# Tuning an antibody against a bacterial Hsp90 activator homologue

A cysteine, the only one in the target's sequence, sits on a glycine-rich helical stretch at the binding site. The target is a bacterial Activator of Hsp90 ATPase homologue 1/2-like C-terminal domain-containing protein, and the binder is an antibody Fv. All structures and binding outcomes here are computed predictions, not laboratory measurements.

Target sequence: MTELTVNIDKVINASIERVFDAWLNPKMLSRFMKGMPDMSETDVEIDAREGGNFTFIMLLGDEKIPHTGKYLEISRPDRLVFTWASRYSVVDNSTVTLNFTKIDDNKSKISLSHVKFIDEEARSGHEGGWRCVLDKLNEVMR

Starting design: VH: QITLKESGPTLVKPTQTLTLTCTVSGFSLTLNLVNWIRQPPGKALEWLGVILFNGSTLYNAAFMSRLTITKDNSKNQVVLTMNNMDPVDTATYYCARFKDSLYPGGFIYWGQGTLVTVSS VL: DIQMTQSPSSLSASVGDRVTITCKASQDISSWLAWYQQKPGKAPKLLIYDASRRDTGVPDRFSGSGYGTDFTFTISSLQPEDIATYFCQQSEKFPYTFGQGTKLEIK

In silico complex, binder last:
């Protein structure tokens, strides 16, 4: 029985502090938290503390696609853990873990892990979505 | 088992309205996007548009003045209507969906296609 | 709209040959590129997505590479059943657009 997980490593051309802080900045999140390339800016509300909640409403045309979660761990600048739920995750407590590694003063690596998918369709969809998110993050960071 | 199947007339006269029905099985139209794509004989595929979860649409601007896509979630049907048909609209028409709900990687599920000939 | 330009338009090769087809986007599409196989009278079959990822069940001889505007599709050792038209498709921006295809023949 294979566990259904997403694991992505991505090099971001920015300092580890800037990259980490972008994940807790509503204005930055609205620009990069997009599951598809042609989405508009995401509607973002966050309470950026351990135990705080967030809502990301992704916009595709007139379609609103809400994602909700709770920050479980905020360990600046090394680690961010939060829950993730949408009608496509199937489980309200699916868990995303971001580990940030400094490469140099202008370059960092994110290791993203997302676990607890109910089926392969949800896993595969979220893999595509997270790759898009990380590509957009790198664009926004310049 | 996921299937899509196009049905409707195969011969249409110039200026008439084409109506094609895509009947789907094995997935819900409230959780999956269905696209219409056509292929003129010997030519590249052309994406026509997509109907979203809530029933709203995104259309290829080249066709949007004549194109309407609707759906009935309970009947598992997505309907393409294209007004003012012209011989250049002769093509095989497909309904298709992505590998998953929002993954934009590629169209894995296709109907068999239906050839629509526009001729006087 | 993003224009997708393929080359060559047709290709003749022997069984066992390495076949290479290229696709160029008119603007940066990152890795949002798919490759399809289409046999006469049939719907397209997805082979490669995200520029380099094989769909489930696609044989190892099919591969893709590229980023940005220049993409390559390769069949490492051509088989008789690979006779088809092959084409690329971008999914970076609506409307999604397709290459005009490369017709692959044996001999």

The prefixes H: and L: mark the antibody's heavy and light chains, each numbered sequentially, and target residues have no prefix. Each variant makes one edit to the template, the best design so far.

## 1. Leucine in place of H:Asp100

Problem: Can leucine stand in for this CDR-H3 aspartate?

Solution: The variant underperforms badly in silico, and the template stays. H:Asp100 lies against Ser124 and Gly125, hydrogen-bonding to the serine and to the glycine's backbone. With leucine, no reliable binding arrangement emerges, probably because a hydrocarbon side chain cannot supply those bonds.

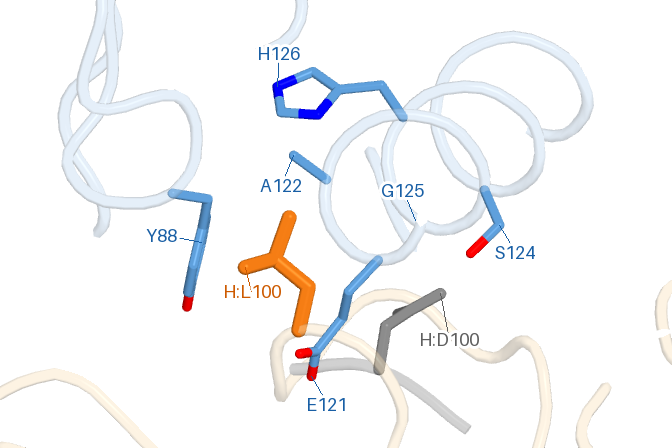
Leucine (orange) in place of H:Asp100 (gray), with target residues including Glu121, Ser124 and Gly125 in blue. Only one of the repeated predictions is pictured each time, with dashes for its possible hydrogen bonds; the discussion ignores those that don't recur across predictions.

## 2. Asparagine in place of L:Lys93

Problem: What happens when neutral asparagine replaces this CDR-L3 lysine?

Solution: Predicted binding is about the same, so the template keeps lysine. Either residue only grazes Asp38, suggesting that the positive charge contributes little.

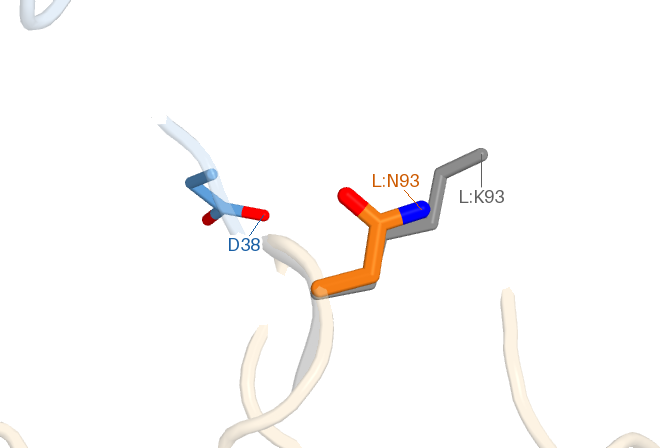
Asparagine in place of L:Lys93, beside the target's Asp38.

## 3. Tyrosine in place of L:Trp32

Problem: How does tyrosine compare with tryptophan here in CDR-L1?

Solution: It is predicted to boost binding and enters the template. Tryptophan rests against Pro37 and Cys132. Tyrosine keeps the proline contact, gives up the cysteine and hydrogen-bonds to Asp135. Its hydroxyl suits a carboxylate partner, which may outweigh the smaller ring surface.

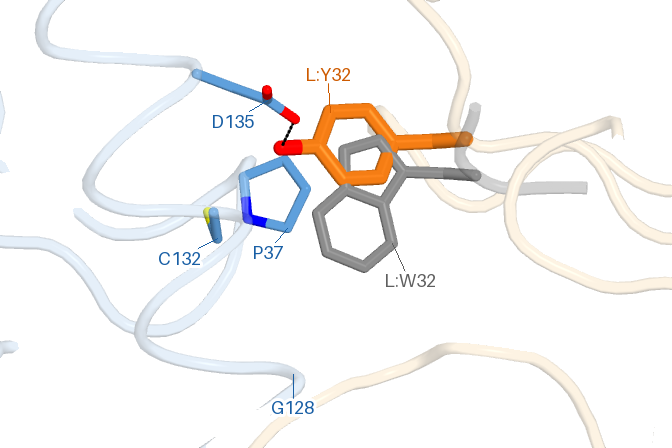
Tyrosine in place of L:Trp32, with the target's Pro37, Cys132 and Asp135.

## 4. Threonine in place of H:Arg97

Problem: What does threonine do at the base of CDR-H3?

Solution: It makes a far poorer predicted binder and is dropped. H:Arg97 forms a salt bridge with Glu121, whereas the threonine variant cannot be placed on the target with confidence. Threonine presumably lacks both the reach and the charge for that pairing.

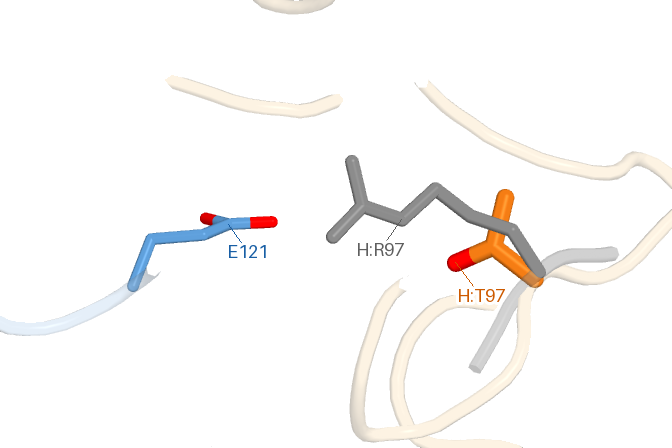
Threonine in place of H:Arg97, with the target's Glu121.

## 5. Lysine in place of H:Ile108

Problem: Does exchanging this hydrophobic CDR-H3 residue for lysine matter?

Solution: The variant outperforms the template in silico and replaces it. Neither residue touches the target consistently, so direct contacts do not explain the gain. Elsewhere, H:Asn54 gains a hydrogen bond to the Asp62 backbone, H:Tyr103 meets Gly125, and L:Tyr32 reaches Cys132. The edit may subtly change how the loops sit.

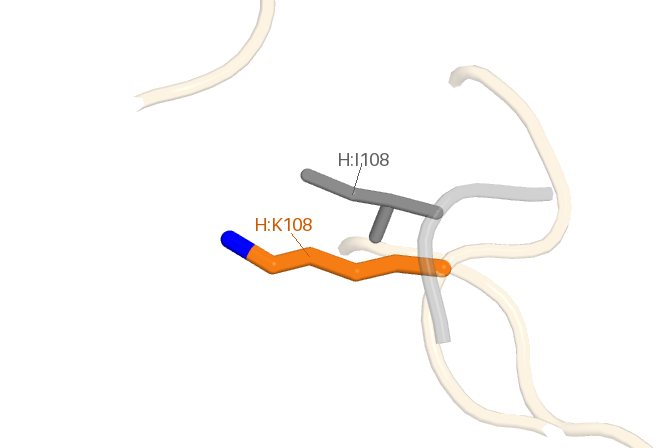
Lysine in place of H:Ile108, with no target residue near enough to show.

## 6. Tyrosine in place of H:Leu52

Problem: How does CDR-H2 respond to tyrosine at this position?

Solution: The edit is predicted to destabilize the complex severely, so leucine stays. H:Leu52 nestles against Leu60 and Glu63, both in strands, while tyrosine leaves the antibody's placement uncertain. The longer, rigid ring may not fit that space.

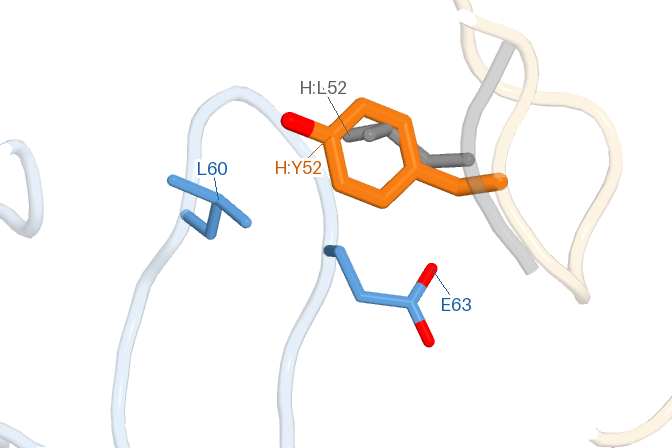
Tyrosine in place of H:Leu52, with the target's Leu60 and Glu63.

## 7. Asparagine in place of H:Lys99

Problem: What follows when this CDR-H3 lysine becomes asparagine?

Solution: The variant is far inferior by the score and is set aside. Lysine only brushes Ser124, and asparagine makes no lasting contact. However, neighboring H:Asp100 loses its hydrogen bond and packing with Ser124, and H:Asn54 loses its bond to the Asp62 backbone. The lysine may therefore help hold the loop in position.

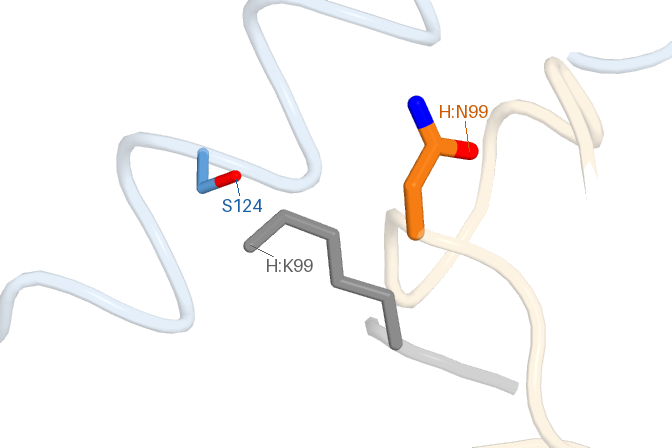
Asparagine in place of H:Lys99, near the target's Ser124.

## 8. Tyrosine in place of L:Ser31

Problem: What is the effect of enlarging this CDR-L1 serine to tyrosine?

Solution: The result is a better predicted binder, which becomes the template. Serine scarcely reaches Asp135. Tyrosine lies against Arg131 and Asp135 and hydrogen-bonds to the backbone of Arg131 and Cys132, so its length apparently bridges a gap to the helix.

Asp135 also gains hydrogen bonds from L:Ser30 and the framework residue L:Tyr67. L:Phe94 picks up Met36, although H:Tyr103 loses Gly125.

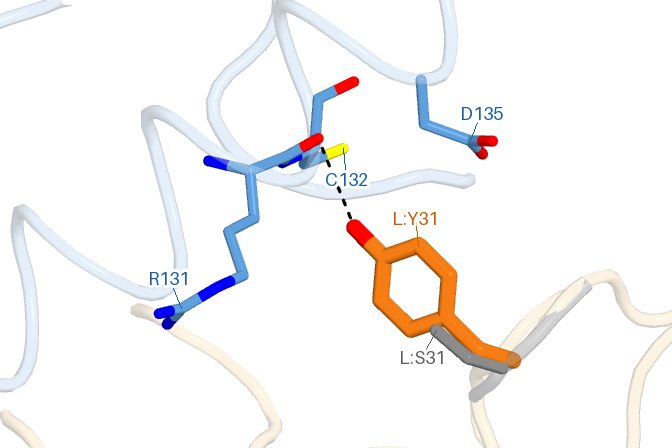
Tyrosine in place of L:Ser31, with the target's Arg131, Cys132 and Asp135.

## 9. Tyrosine in place of L:Lys93

Problem: How does tyrosine fare at this CDR-L3 position?

Solution: It is predicted to diminish binding and is not kept. Like lysine, it merely skims Asp38, but its neighbors shift: L:Glu92 gains contact with Pro37 and L:Phe94 loses Met36. Since asparagine is tolerated here, the ring's bulk is a likelier cause than the lost charge.

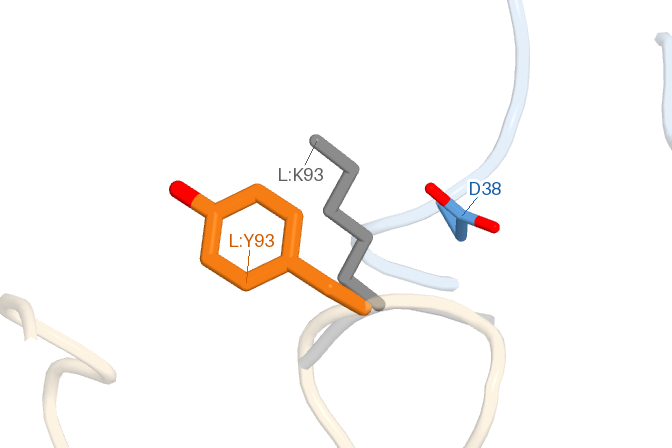
Tyrosine in place of L:Lys93, beside the target's Asp38.

## 10. Tyrosine in place of H:Leu52

Problem: With L:Tyr31 now in the template, how does this CDR-H2 tyrosine perform?

Solution: Again it underperforms heavily in silico and is discarded. Leucine's fit against Leu60 and Glu63 gives way to a complex with no dependable geometry. The light chain's added contacts apparently cannot offset the suspected crowding.

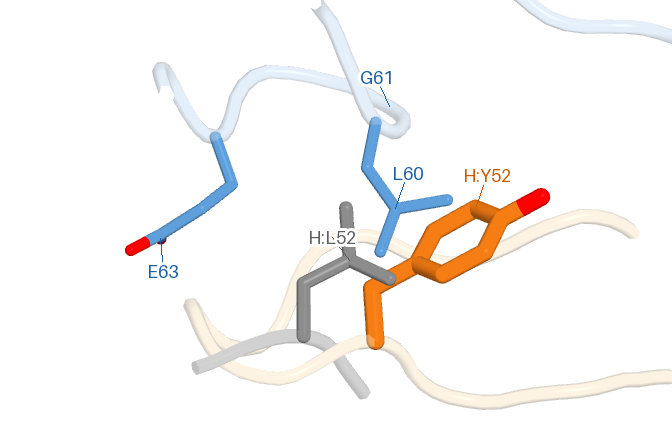
Tyrosine in place of H:Leu52, with the target's Leu60, Gly61 and Glu63.

## 11. Glycine in place of H:Leu33

Problem: What if this CDR-H1 leucine is pared down to glycine?

Solution: The variant is inferior by the score, so leucine remains. Its faint contact with Leu60 disappears with glycine. The H:Leu31 backbone gains a hydrogen bond to Tyr88, H:Asn54 gains one to Glu63, and H:Phe53 meets Arg87.

In exchange, the H:Phe53 backbone loses its bond to Glu63, H:Asn54 releases the Asp62 backbone, and L:Phe94 leaves Met36. Leucine may brace the surrounding loops in a way that flexible glycine cannot.

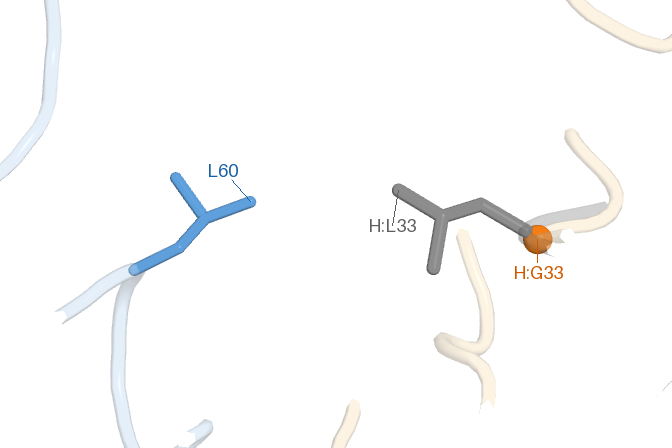
Glycine in place of H:Leu33, near the target's Leu60.

## 12. Tyrosine in place of L:Arg53

Problem: Does trading this CDR-L2 arginine for tyrosine make a difference?

Solution: The variant is about level in silico, and the template is unchanged. Arginine, which pairs with Glu127 in the starting design, now just sits near the like-charged Arg131. Tyrosine leans on Arg131, L:Asp50 forms a salt bridge to that residue, and H:Tyr103 adds contacts with Gly125 and Gly129. These changes look favorable, and the contacts do not explain the lack of benefit.

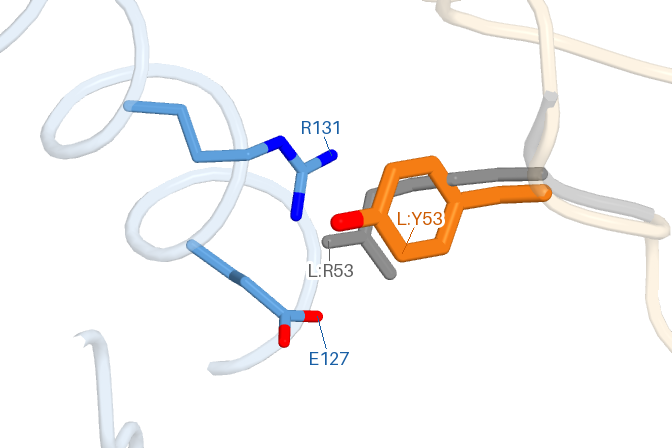
Tyrosine in place of L:Arg53, with the target's Glu127 and Arg131.

## 13. Alanine in place of H:Asn54

Problem: What comes of shortening this CDR-H2 asparagine to alanine?

Solution: Predicted binding hardly moves, and asparagine is retained. Alanine keeps its own backbone hydrogen bond to Glu63 but loses the packing there and the bond to the Asp62 backbone. H:Phe53 also stops packing against Glu63, and H:Leu58 leaves Leu60. New hydrogen bonds to Glu63 from H:Gly55 and H:Ser56 may compensate.

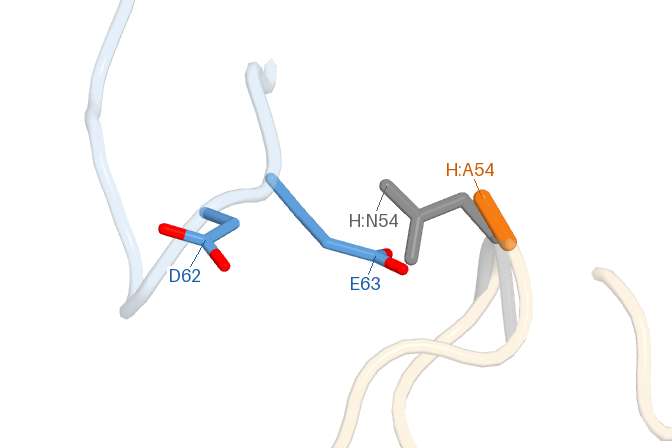
Alanine in place of H:Asn54, with the target's Asp62 and Glu63.

## 14. Leucine in place of H:Phe53

Problem: Can leucine substitute for this aromatic CDR-H2 residue?

Solution: The two are comparable by the score, so phenylalanine stays. Both touch Glu63 and bond to it through their backbone, but leucine rests on Arg87 instead of Tyr88. H:Leu31 gains contact with Arg87 and a backbone bond to Tyr88, H:Ser101 meets Tyr88, and L:Phe94 loses Met36. The exchanges seem to balance.

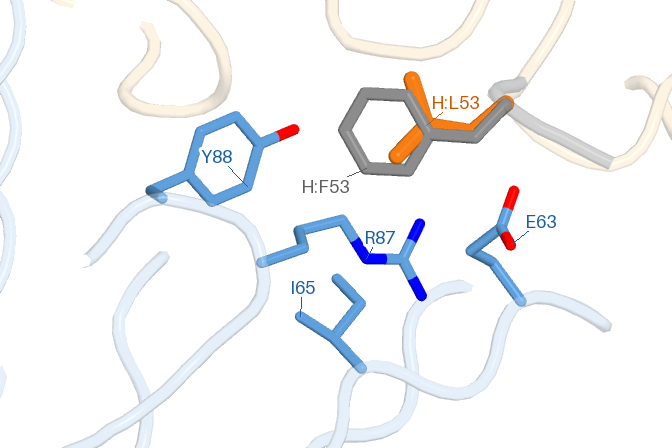
Leucine in place of H:Phe53, with the target's Glu63, Ile65, Arg87 and Tyr88.

## 15. Phenylalanine in place of L:Tyr96

Problem: What happens when this CDR-L3 ring loses its hydroxyl?

Solution: The variant is a similar predicted binder and is not adopted. Tyrosine has only a glancing contact with Met36 and phenylalanine has no persistent one, suggesting that the hydroxyl adds little.

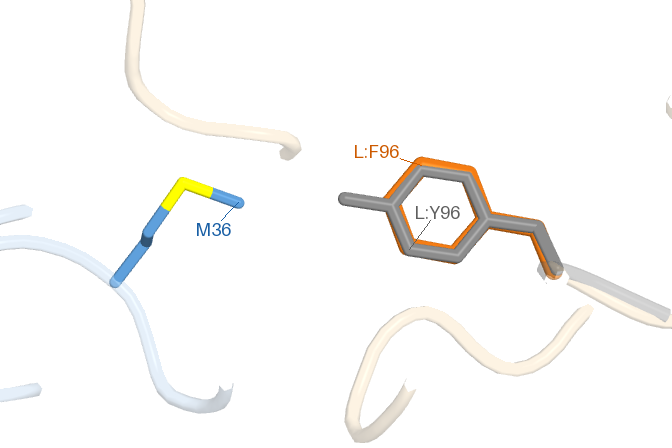
Phenylalanine in place of L:Tyr96, near the target's Met36.

## The resulting design

The best design is variant 8, with tyrosine in place of L:Trp32, lysine in place of H:Ile108 and tyrosine in place of L:Ser31. It is a far better predicted binder than the start, and its interface is modelled with confidence.

Final sequence: VH: QITLKESGPTLVKPTQTLTLTCTVSGFSLTLNLVNWIRQPPGKALEWLGVILFNGSTLYNAAFMSRLTITKDNSKNQVVLTMNNMDPVDTATYYCARFKDSLYPGGFKYWGQGTLVTVSS VL: DIQMTQSPSSLSASVGDRVTITCKASQDISYYLAWYQQKPGKAPKLLIYDASRRDTGVPDRFSGSGYGTDFTFTISSLQPEDIATYFCQQSEKFPYTFGQGTKLEIK

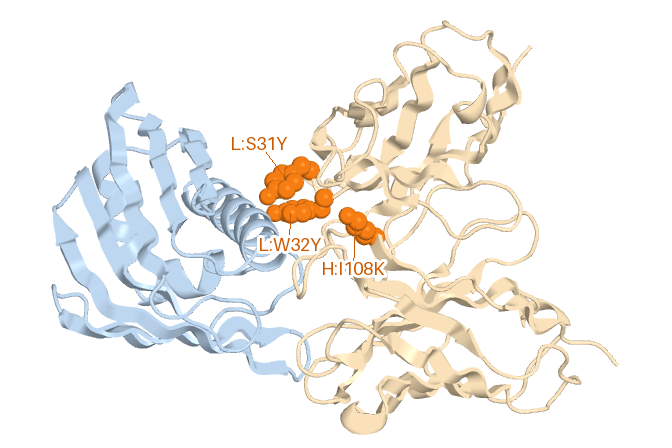
The final complex, with the target pale blue, the binder pale orange and side chains that differ from the start as orange spheres.

## What this target wants

Along the helical part of the site, the predictions favor matched polar partners: arginine at H:97 for Glu121, aspartate at H:100 for Ser124, and tyrosines at L:31 and L:32, which combine packing with hydrogen bonds around Arg131, Cys132 and Asp135.

Against Leu60 and Glu63, they favor a moderately sized aliphatic side chain, leucine, at H:52. Hydrophobic contacts from H:Leu102 to Ile65, and from H:Pro104 and L:Phe94 to Met36, also contribute to the modelled interface, although no variant tests them. Lysines at H:99 and H:108 and leucine at H:33 are preferred despite little direct contact, perhaps as loop supports.

H:53, H:54, L:53 and L:96 tolerate the edits tried without a clear gain. The predictions argue against removing the polar partners of Glu121 and Ser124, putting bulky tyrosine at H:52 or L:93, and shortening H:Lys99 or H:Leu33.